Mutating a minibinder against a fungal short-chain dehydrogenase/reductase

The target is a short-chain dehydrogenase/reductase (SDR) from leotiomyceta, possibly one domain of the protein: MKSVLITGCGKGGIGEALALQYQARGCTVLATVLPWESKTHLSSVGITCLELDVTKDESVAALRKAVEEKIGDRLDILVNNAGICYTMTAIDTDVQQVQQMFDVNLFGPIRMVNIFHGLLIQAKGCIVNIGSVGGIVPYMYGSSYNASKAALHHWGNTLRVEMSPLGVRVINIISGNIGTNILSRDASRTLPPSTSPLQFSLLNFN

The starting binder has 68 residues: MEVSREQAIELLAEIIENFDEDVLSREAEDEDGNEIGTIYAIKDEDGNVFLLSKGLDDDDVLEIVSLN

Co-folded model of the target and the binder:
């Protein structure tokens, strides 16, 4: 039975959906929410829900202890899903908003791996980074968000090279997510021509 | 084409657990169970997994799947 730790499992998000799916697959799921978020969407169906703020070293350290109490010294899958979005043109960007977003989207996963790599190595496990098409393909209003996801992808790929001899696999998930959803909420917005479906056909999947 | 989050997450969970597969696919259905296309999870050599869809009448056009 595999253990799965998922960051960013607030109600209605991707983390919640993954937690439910892995529970249905017979995994031991440890889902996390922010300290002020409700846990009832997960606890009501028997999923362990723990508090985590990925921007705080002490919160990650406390999570490590709680995880060890529940599953011991092995973690099979870590899903770095916690993320936030900031939508703005590059020239009007508020750098403090970008710093906050990077603290979640990039430094959060770094903190998680710094604290959890021992459990993952022991399990010969896997690290999963929830990336975005925005980290690969430019679109209007996405400059800072796209940069944060591009950084996550490249950090993850370097981590993969480093962790491979230790038996730990690393994958980046490239999908539409928070940034793409903003475009669908605004009927007056359209995806830039560079993000049209035809341009995705240029992705090389060898 | 409008792929449900549930269908996309199911395929995503499967490709994460099954590291030996480079491509997984599943028929996409509407709320009534009618086939509307195919969802793909495609893993490249670097371990990047692309979540894509193709409609029934689209010739080789792949669209990124939103998880929101």
């Amino acid at each position: 039975m595999k253990s799965v730790l998922i960051t960013g499992c607030g109600k209605g998000g991707i983390g919640e959906a993954l937690a439910l799916q892995y529970q249905a697959r017979g995994c031991t799921v440890l889902a996390t929410v922010l300290p002020w978020e409700s846990k009832t969407h997960l606890s009501s169906v028997g999923i362990t829900c723990l508090e985590l703020d990925v921007t705080k070293d002490e919160s990650v350290a406390a999570l490590r202890k709680a995880v060890e109490e529940k599953i011991g010294d092995r973690l099979d899958i870590l899903v770095n899903n916690a993320g936030i979005c900031y939508t703005m043109t590059a020239i009007d960007t508020d750098v403090q908003q970008v710093q906050q977003m990077f603290d979640v989207n990039l430094f959060g996963p770094i903190r998680m791996v710094n604290i959890f790599h021992g459990l993952l190595i022991q399990a010969k496990g896997c690290i999963v980074n929830i990336g975005s098409v925005g980290g690969i393909v430019p679109y209007m209003y996405g400059s800072s968000y796209n940069a944060s996801k591009a950084a996550l992808h490249h950090w993850g790929n370097t981590l993969r090279v480093e962790m491979s001899p230790l038996g730990v696999r690393v994958i980046n998930i490239i999908s539409g997510n928070i940034g793409t959803n903003i475009l669908s909420r605004d009927a007056s917005r359209t995806l830039p021509p560079s993000t049209s479906p035809l341009q995705f056909s240029l992705l090389n999947f060898n | 084409m409008e792929v449900s989050r549930e269908q996309a997450i199911e395929l995503l969970a499967e490709i994460i657990e099954n590291f030996d597969e480079d491509v997984l696919s599943r028929e996409a259905e509407d709320e009534d169970g009618n086939e509307i296309g195919t969802i793909y999870a495609i893993k490249d050599e670097d371990g990047n997994v692309f979540l894509l869809s193709k409609g029934l009448d689209d010739d080789d056009v792949l669209e990124i799947v939103s998880l929101n």

The site has three parts. The binder's first helix lies against target Leu18, Gln21, Tyr22 and Arg25. Its third strand pairs with the target strand around Asn172 and Ile174, and its C-terminal loop follows target Ser175 to Asn177.

All structures and outcomes here are computed predictions, not laboratory measurements. Each design adds one mutation to the template, the best binder so far, which is initially the starting sequence.

We begin with Ile64 to Phe, in the binder's C-terminal loop. In silico, this variant's affinity is on par with the template's. The ring keeps isoleucine's contacts with target Val133 and Ser175 and adds Ile174, but three hydrogen bonds disappear elsewhere, perhaps cancelling the gain. Ile64 stays.

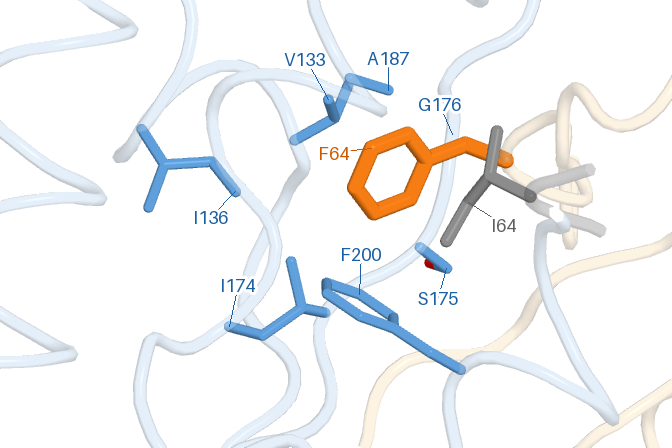
Ile64 to Phe, with the old side chain in gray, the new one in orange, and target residues including Val133, Ile174 and Ser175 in blue. Here and below, any dashes link polar atoms that lie close in one sampled model; the text goes by what most predictions agree on, which may be fewer bonds.

If I had to sum up the prediction for Leu12 to Arg, in the binder's first helix, in a word, it would be worse, and by a wide margin. Leucine rests against target Leu18 and Ile173. Arginine also reaches target Ile130 and hydrogen-bonds to Ser175, but the binder shifts and loses other contacts. Burying a charge among hydrophobic residues probably costs more than one hydrogen bond repays.

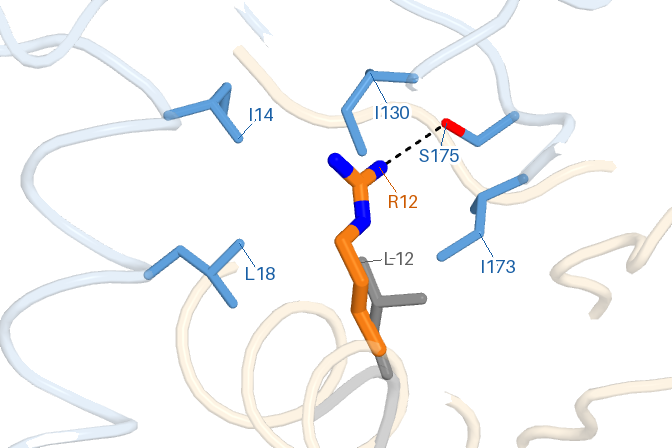
Leu12 to Arg, among target Leu18, Ile130, Ile173 and Ser175.

In silico, Glu10 to Gln, on the same helix, should not alter affinity for the target. Both side chains lie against target Gln21, although the binder moves. The negative charge seems dispensable here, but removing it gains nothing, so the template stands.

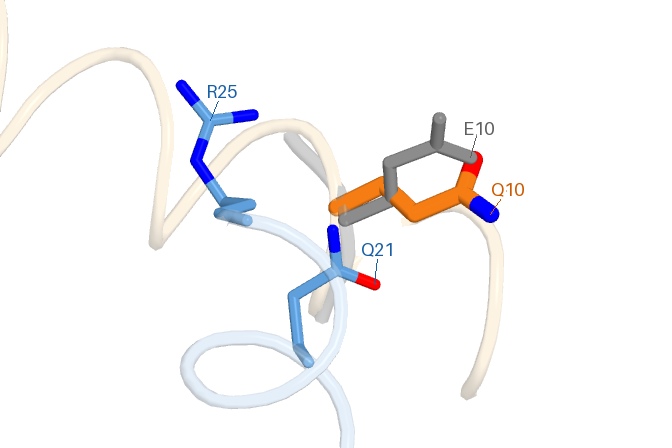
Glu10 to Gln, beside target Gln21 and Arg25.

The binder bearing Gly47 to Gln, in its third strand, is predicted to perform like the template. Glycine's backbone hydrogen bond to target Asn172 is lost and the binder settles differently. In exchange, glutamine touches target Arg160 and hydrogen-bonds to Arg169, while binder Leu52 meets target Phe200. This looks like an even trade, and Gly47 remains.

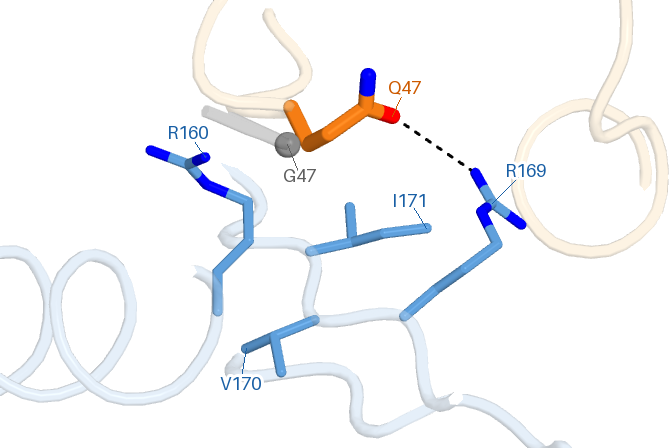
Gly47 to Gln, near target Arg160 and Arg169.

With Val49 to Leu, further along that strand, the modelled interface binds no differently. Either residue sits against target Ile171 and Ile173 and makes backbone hydrogen bonds to Asn172 and Ile174. The extra carbon finds no new partner, and the mutation is not kept.

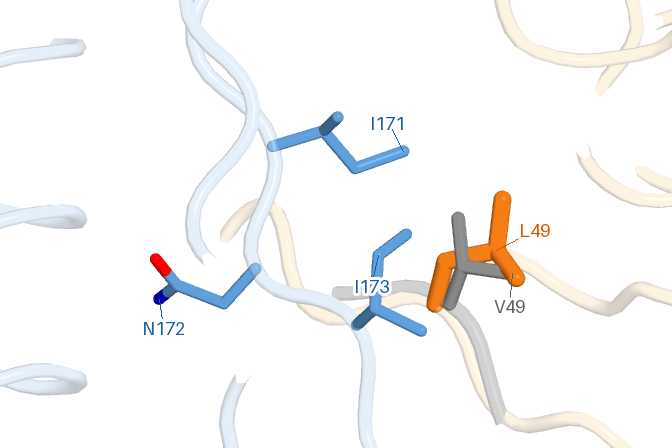
Val49 to Leu, with target Ile171, Asn172 and Ile173.

Versus the template, the Ile42 to Met variant is predicted to be an equally good binder. Isoleucine, on the binder's second strand, has no consistent contact with the target, whereas the longer methionine reaches target Leu198. That contact is apparently too minor to matter, and the template is unchanged.

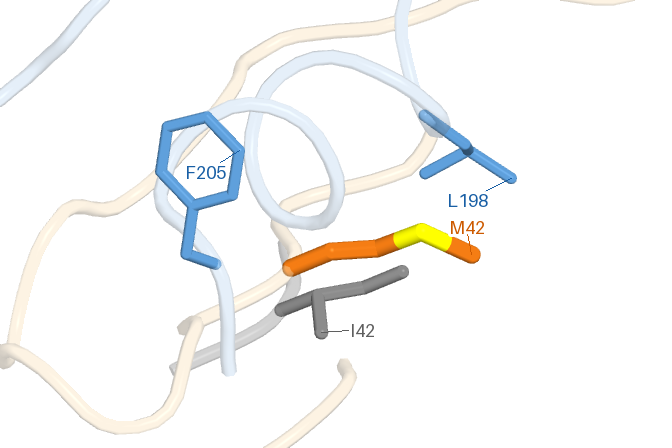
Ile42 to Met, near target Leu198 and Phe205.

The next design mutates binder Gly47 to Ile, and its computed affinity declines sharply relative to the template. Isoleucine touches target Arg160 and Ile171 but gives up the backbone bond to Asn172. Glutamine loses that bond without harm, so the loss alone is no explanation. Isoleucine offers no replacement hydrogen bond, and its branching near the backbone may fit poorly.

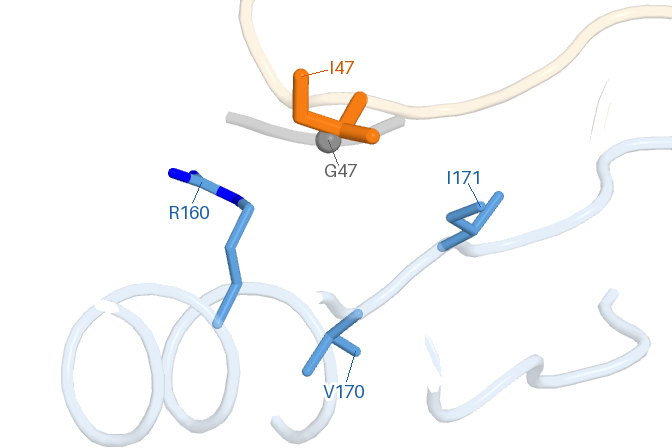
Gly47 to Ile, with target Arg160, Val170 and Ile171.

For Leu67 to Glu, in the binder's C-terminal loop, the prediction in a word is worse. Leucine lies against target Ile14 and Ser175, with a backbone bond to Gly176. Glutamate leaves these partners for target Asn177 and Ile178, as the binder shifts and neighboring loop contacts rearrange. A carboxylate is probably a poor substitute for leucine beside the hydrophobic target Ile14, and Leu67 stays.

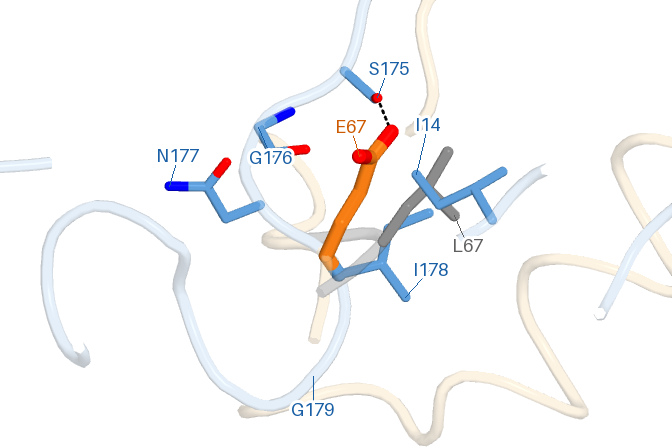
Leu67 to Glu, with target Ile14 and Ser175 through Gly179.

In silico, mutating binder Leu12 to Trp should greatly lower affinity for the target. Tryptophan retains target Leu18 and Ile173 and adds Ile14 and Ile130. However, binder Ala13 loses its hydrogen bond to target Tyr22, and binder Asn68 lets go of target Asn177. Since arginine also fares badly, this pocket likely limits size, and touching more residues need not mean fitting better.

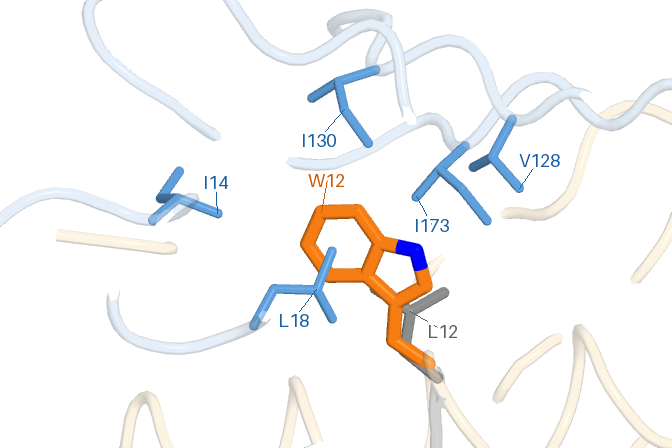
Leu12 to Trp, among target Ile14, Leu18, Ile130 and Ile173.

The binder bearing Asn68 to His, at its C-terminus, performs like the template in the prediction. Histidine still touches target Asn177 but drops the hydrogen bond to its backbone, and binder Leu67 loses its bond to target Gly176. Neither bond appears essential. The template keeps Asn68.

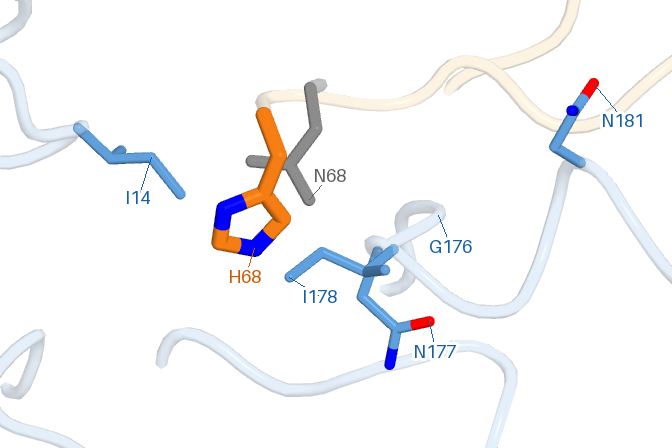
Asn68 to His, near target Gly176, Asn177 and Ile178.

For Glu17 to Asp, in the binder's first helix, the interface is expected to bind no differently. The shorter acid preserves the salt bridge to target Arg25 but no longer reaches Tyr22, which also loses its bond to binder Ala13. The charge pairing may be what counts here, and Glu17 already supplies it, so it stays.

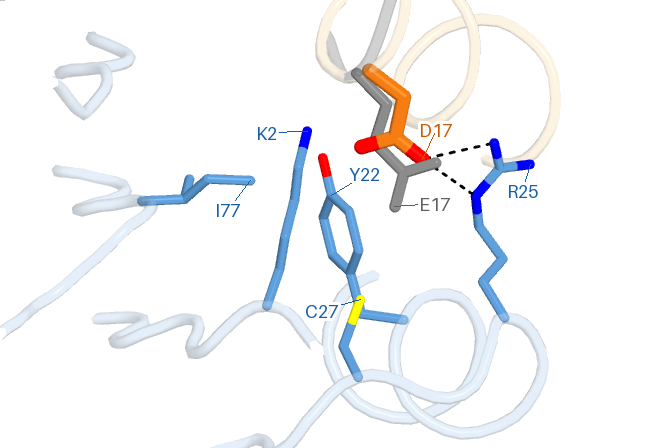
Glu17 to Asp, beside target Tyr22 and Arg25.

Versus the template, the Phe19 to Pro variant is predicted to be the stronger binder. In the loop after the binder's first helix, phenylalanine touches target Cys126 and Arg169. Proline keeps the Arg169 contact, and neighboring binder Asp20 gains a salt bridge to that arginine. Proline restricts the backbone, which may hold the acid in position. This design becomes the template.

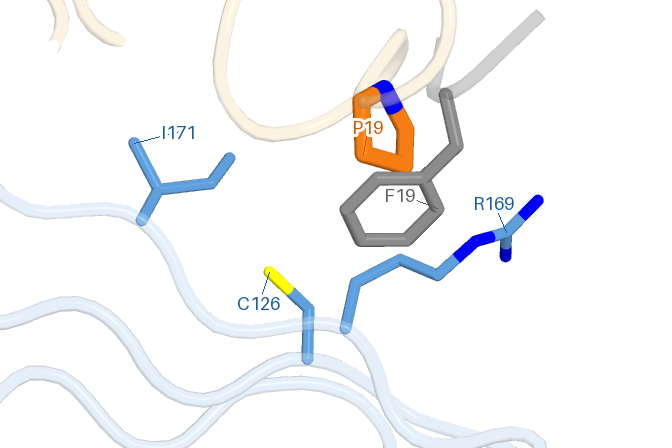
Phe19 to Pro, with target Cys126, Arg169 and Ile171.

When binder Asn68 to Asp is added, computed affinity is on par with the new template. Aspartate stays against target Asn177, while its hydrogen bond moves from that residue's backbone to Ile178's. Binder Phe50 also picks up target Pro197. The chain end seems to tolerate several arrangements, and the mutation is left out.

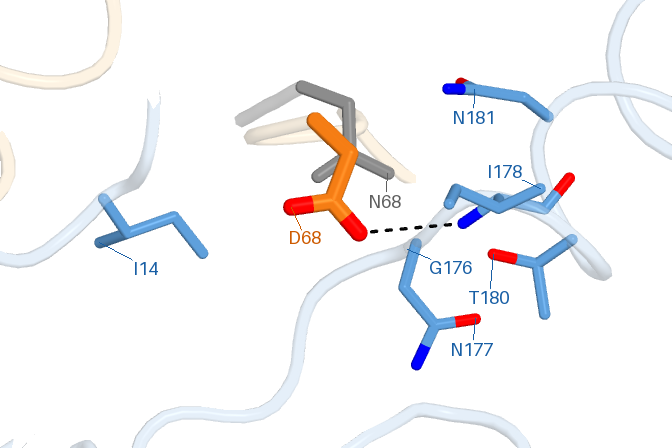
Asn68 to Asp, near target Asn177 and Ile178.

Summed up in a word, the prediction for Ile15 to Tyr, in the binder's first helix, is better. Isoleucine only grazes target Ile171, whereas tyrosine rests against it, plausibly filling spare room. Binder Glu14 also meets target Arg25, and binder Ser66 bonds to the backbone of target Gly176, although binder Leu67 and Asn68 each lose a hydrogen bond. Tyr15 joins Pro19 in the template.

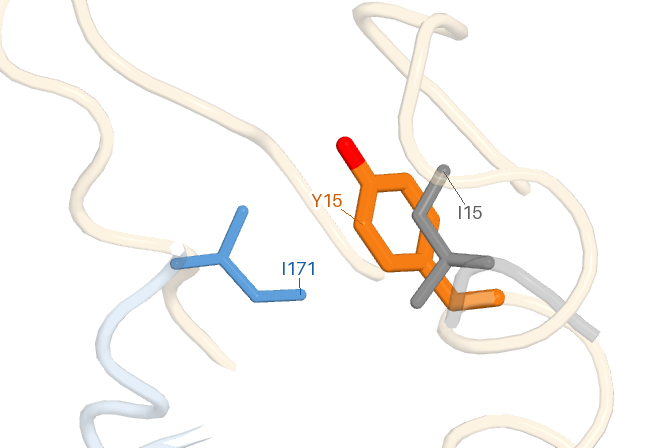
Ile15 to Tyr, beside target Ile171.

In silico, binder Val49 to Leu, now made on this template, should lower affinity for the target. Its own contacts with target Ile171 through Ile174 are again unchanged. Elsewhere, binder Leu12 loses target Leu18, binder Leu51 loses target Ile173, and binder Pro19 trades target Cys126, which it touches in this template, for Ile171. With Tyr15 also against target Ile171, there may be less room for leucine, though the effect of Tyr15 is not separated from that of Pro19. Val49 stays.

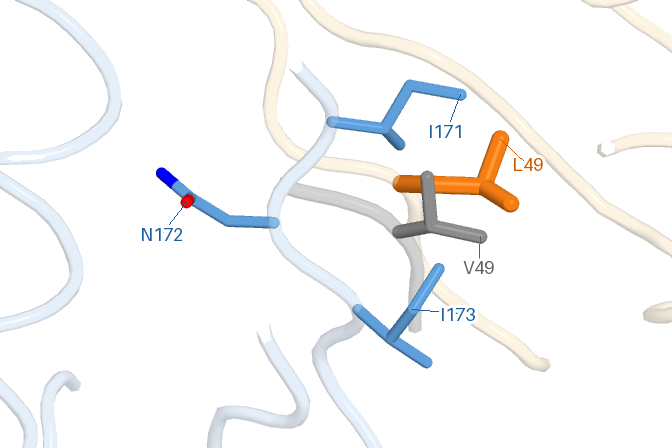
Val49 to Leu, alongside target Ile171, Asn172 and Ile173.

The best design carries Ile15 to Tyr and Phe19 to Pro, and is predicted to bind far better than the start: MEVSREQAIELLAEYIENPDEDVLSREAEDEDGNEIGTIYAIKDEDGNVFLLSKGLDDDDVLEIVSLN

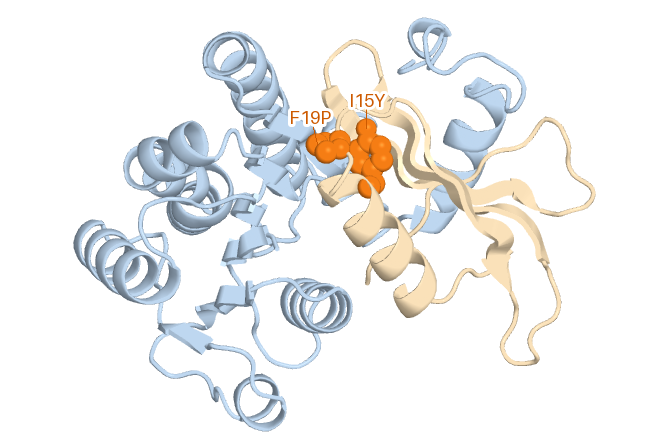
The final complex, with the target in pale blue, the binder in pale orange, and binder Tyr15 and Pro19 side chains as orange spheres.

Against this target, the predictions favor a helix covering the hydrophobic patch around target Leu18 and Ile173, next to a strand paired with target Asn172 and Ile174. On the binder, they favor moderate aliphatic side chains at Leu12, Val49 and Leu67, a larger aromatic at position 15 to reach target Ile171, and proline at 19. Binder acids at 17 and 20 pair with target Arg25 and Arg169, respectively, and position 47 accepts glycine or glutamine.

Binder positions 10, 42, 64 and 68 tolerate the mutations tried, without predicted gain. The predictions argue against bulky or charged residues at 12, isoleucine at 47, glutamate at 67, and leucine at 49 once Tyr15 and Pro19 are in place.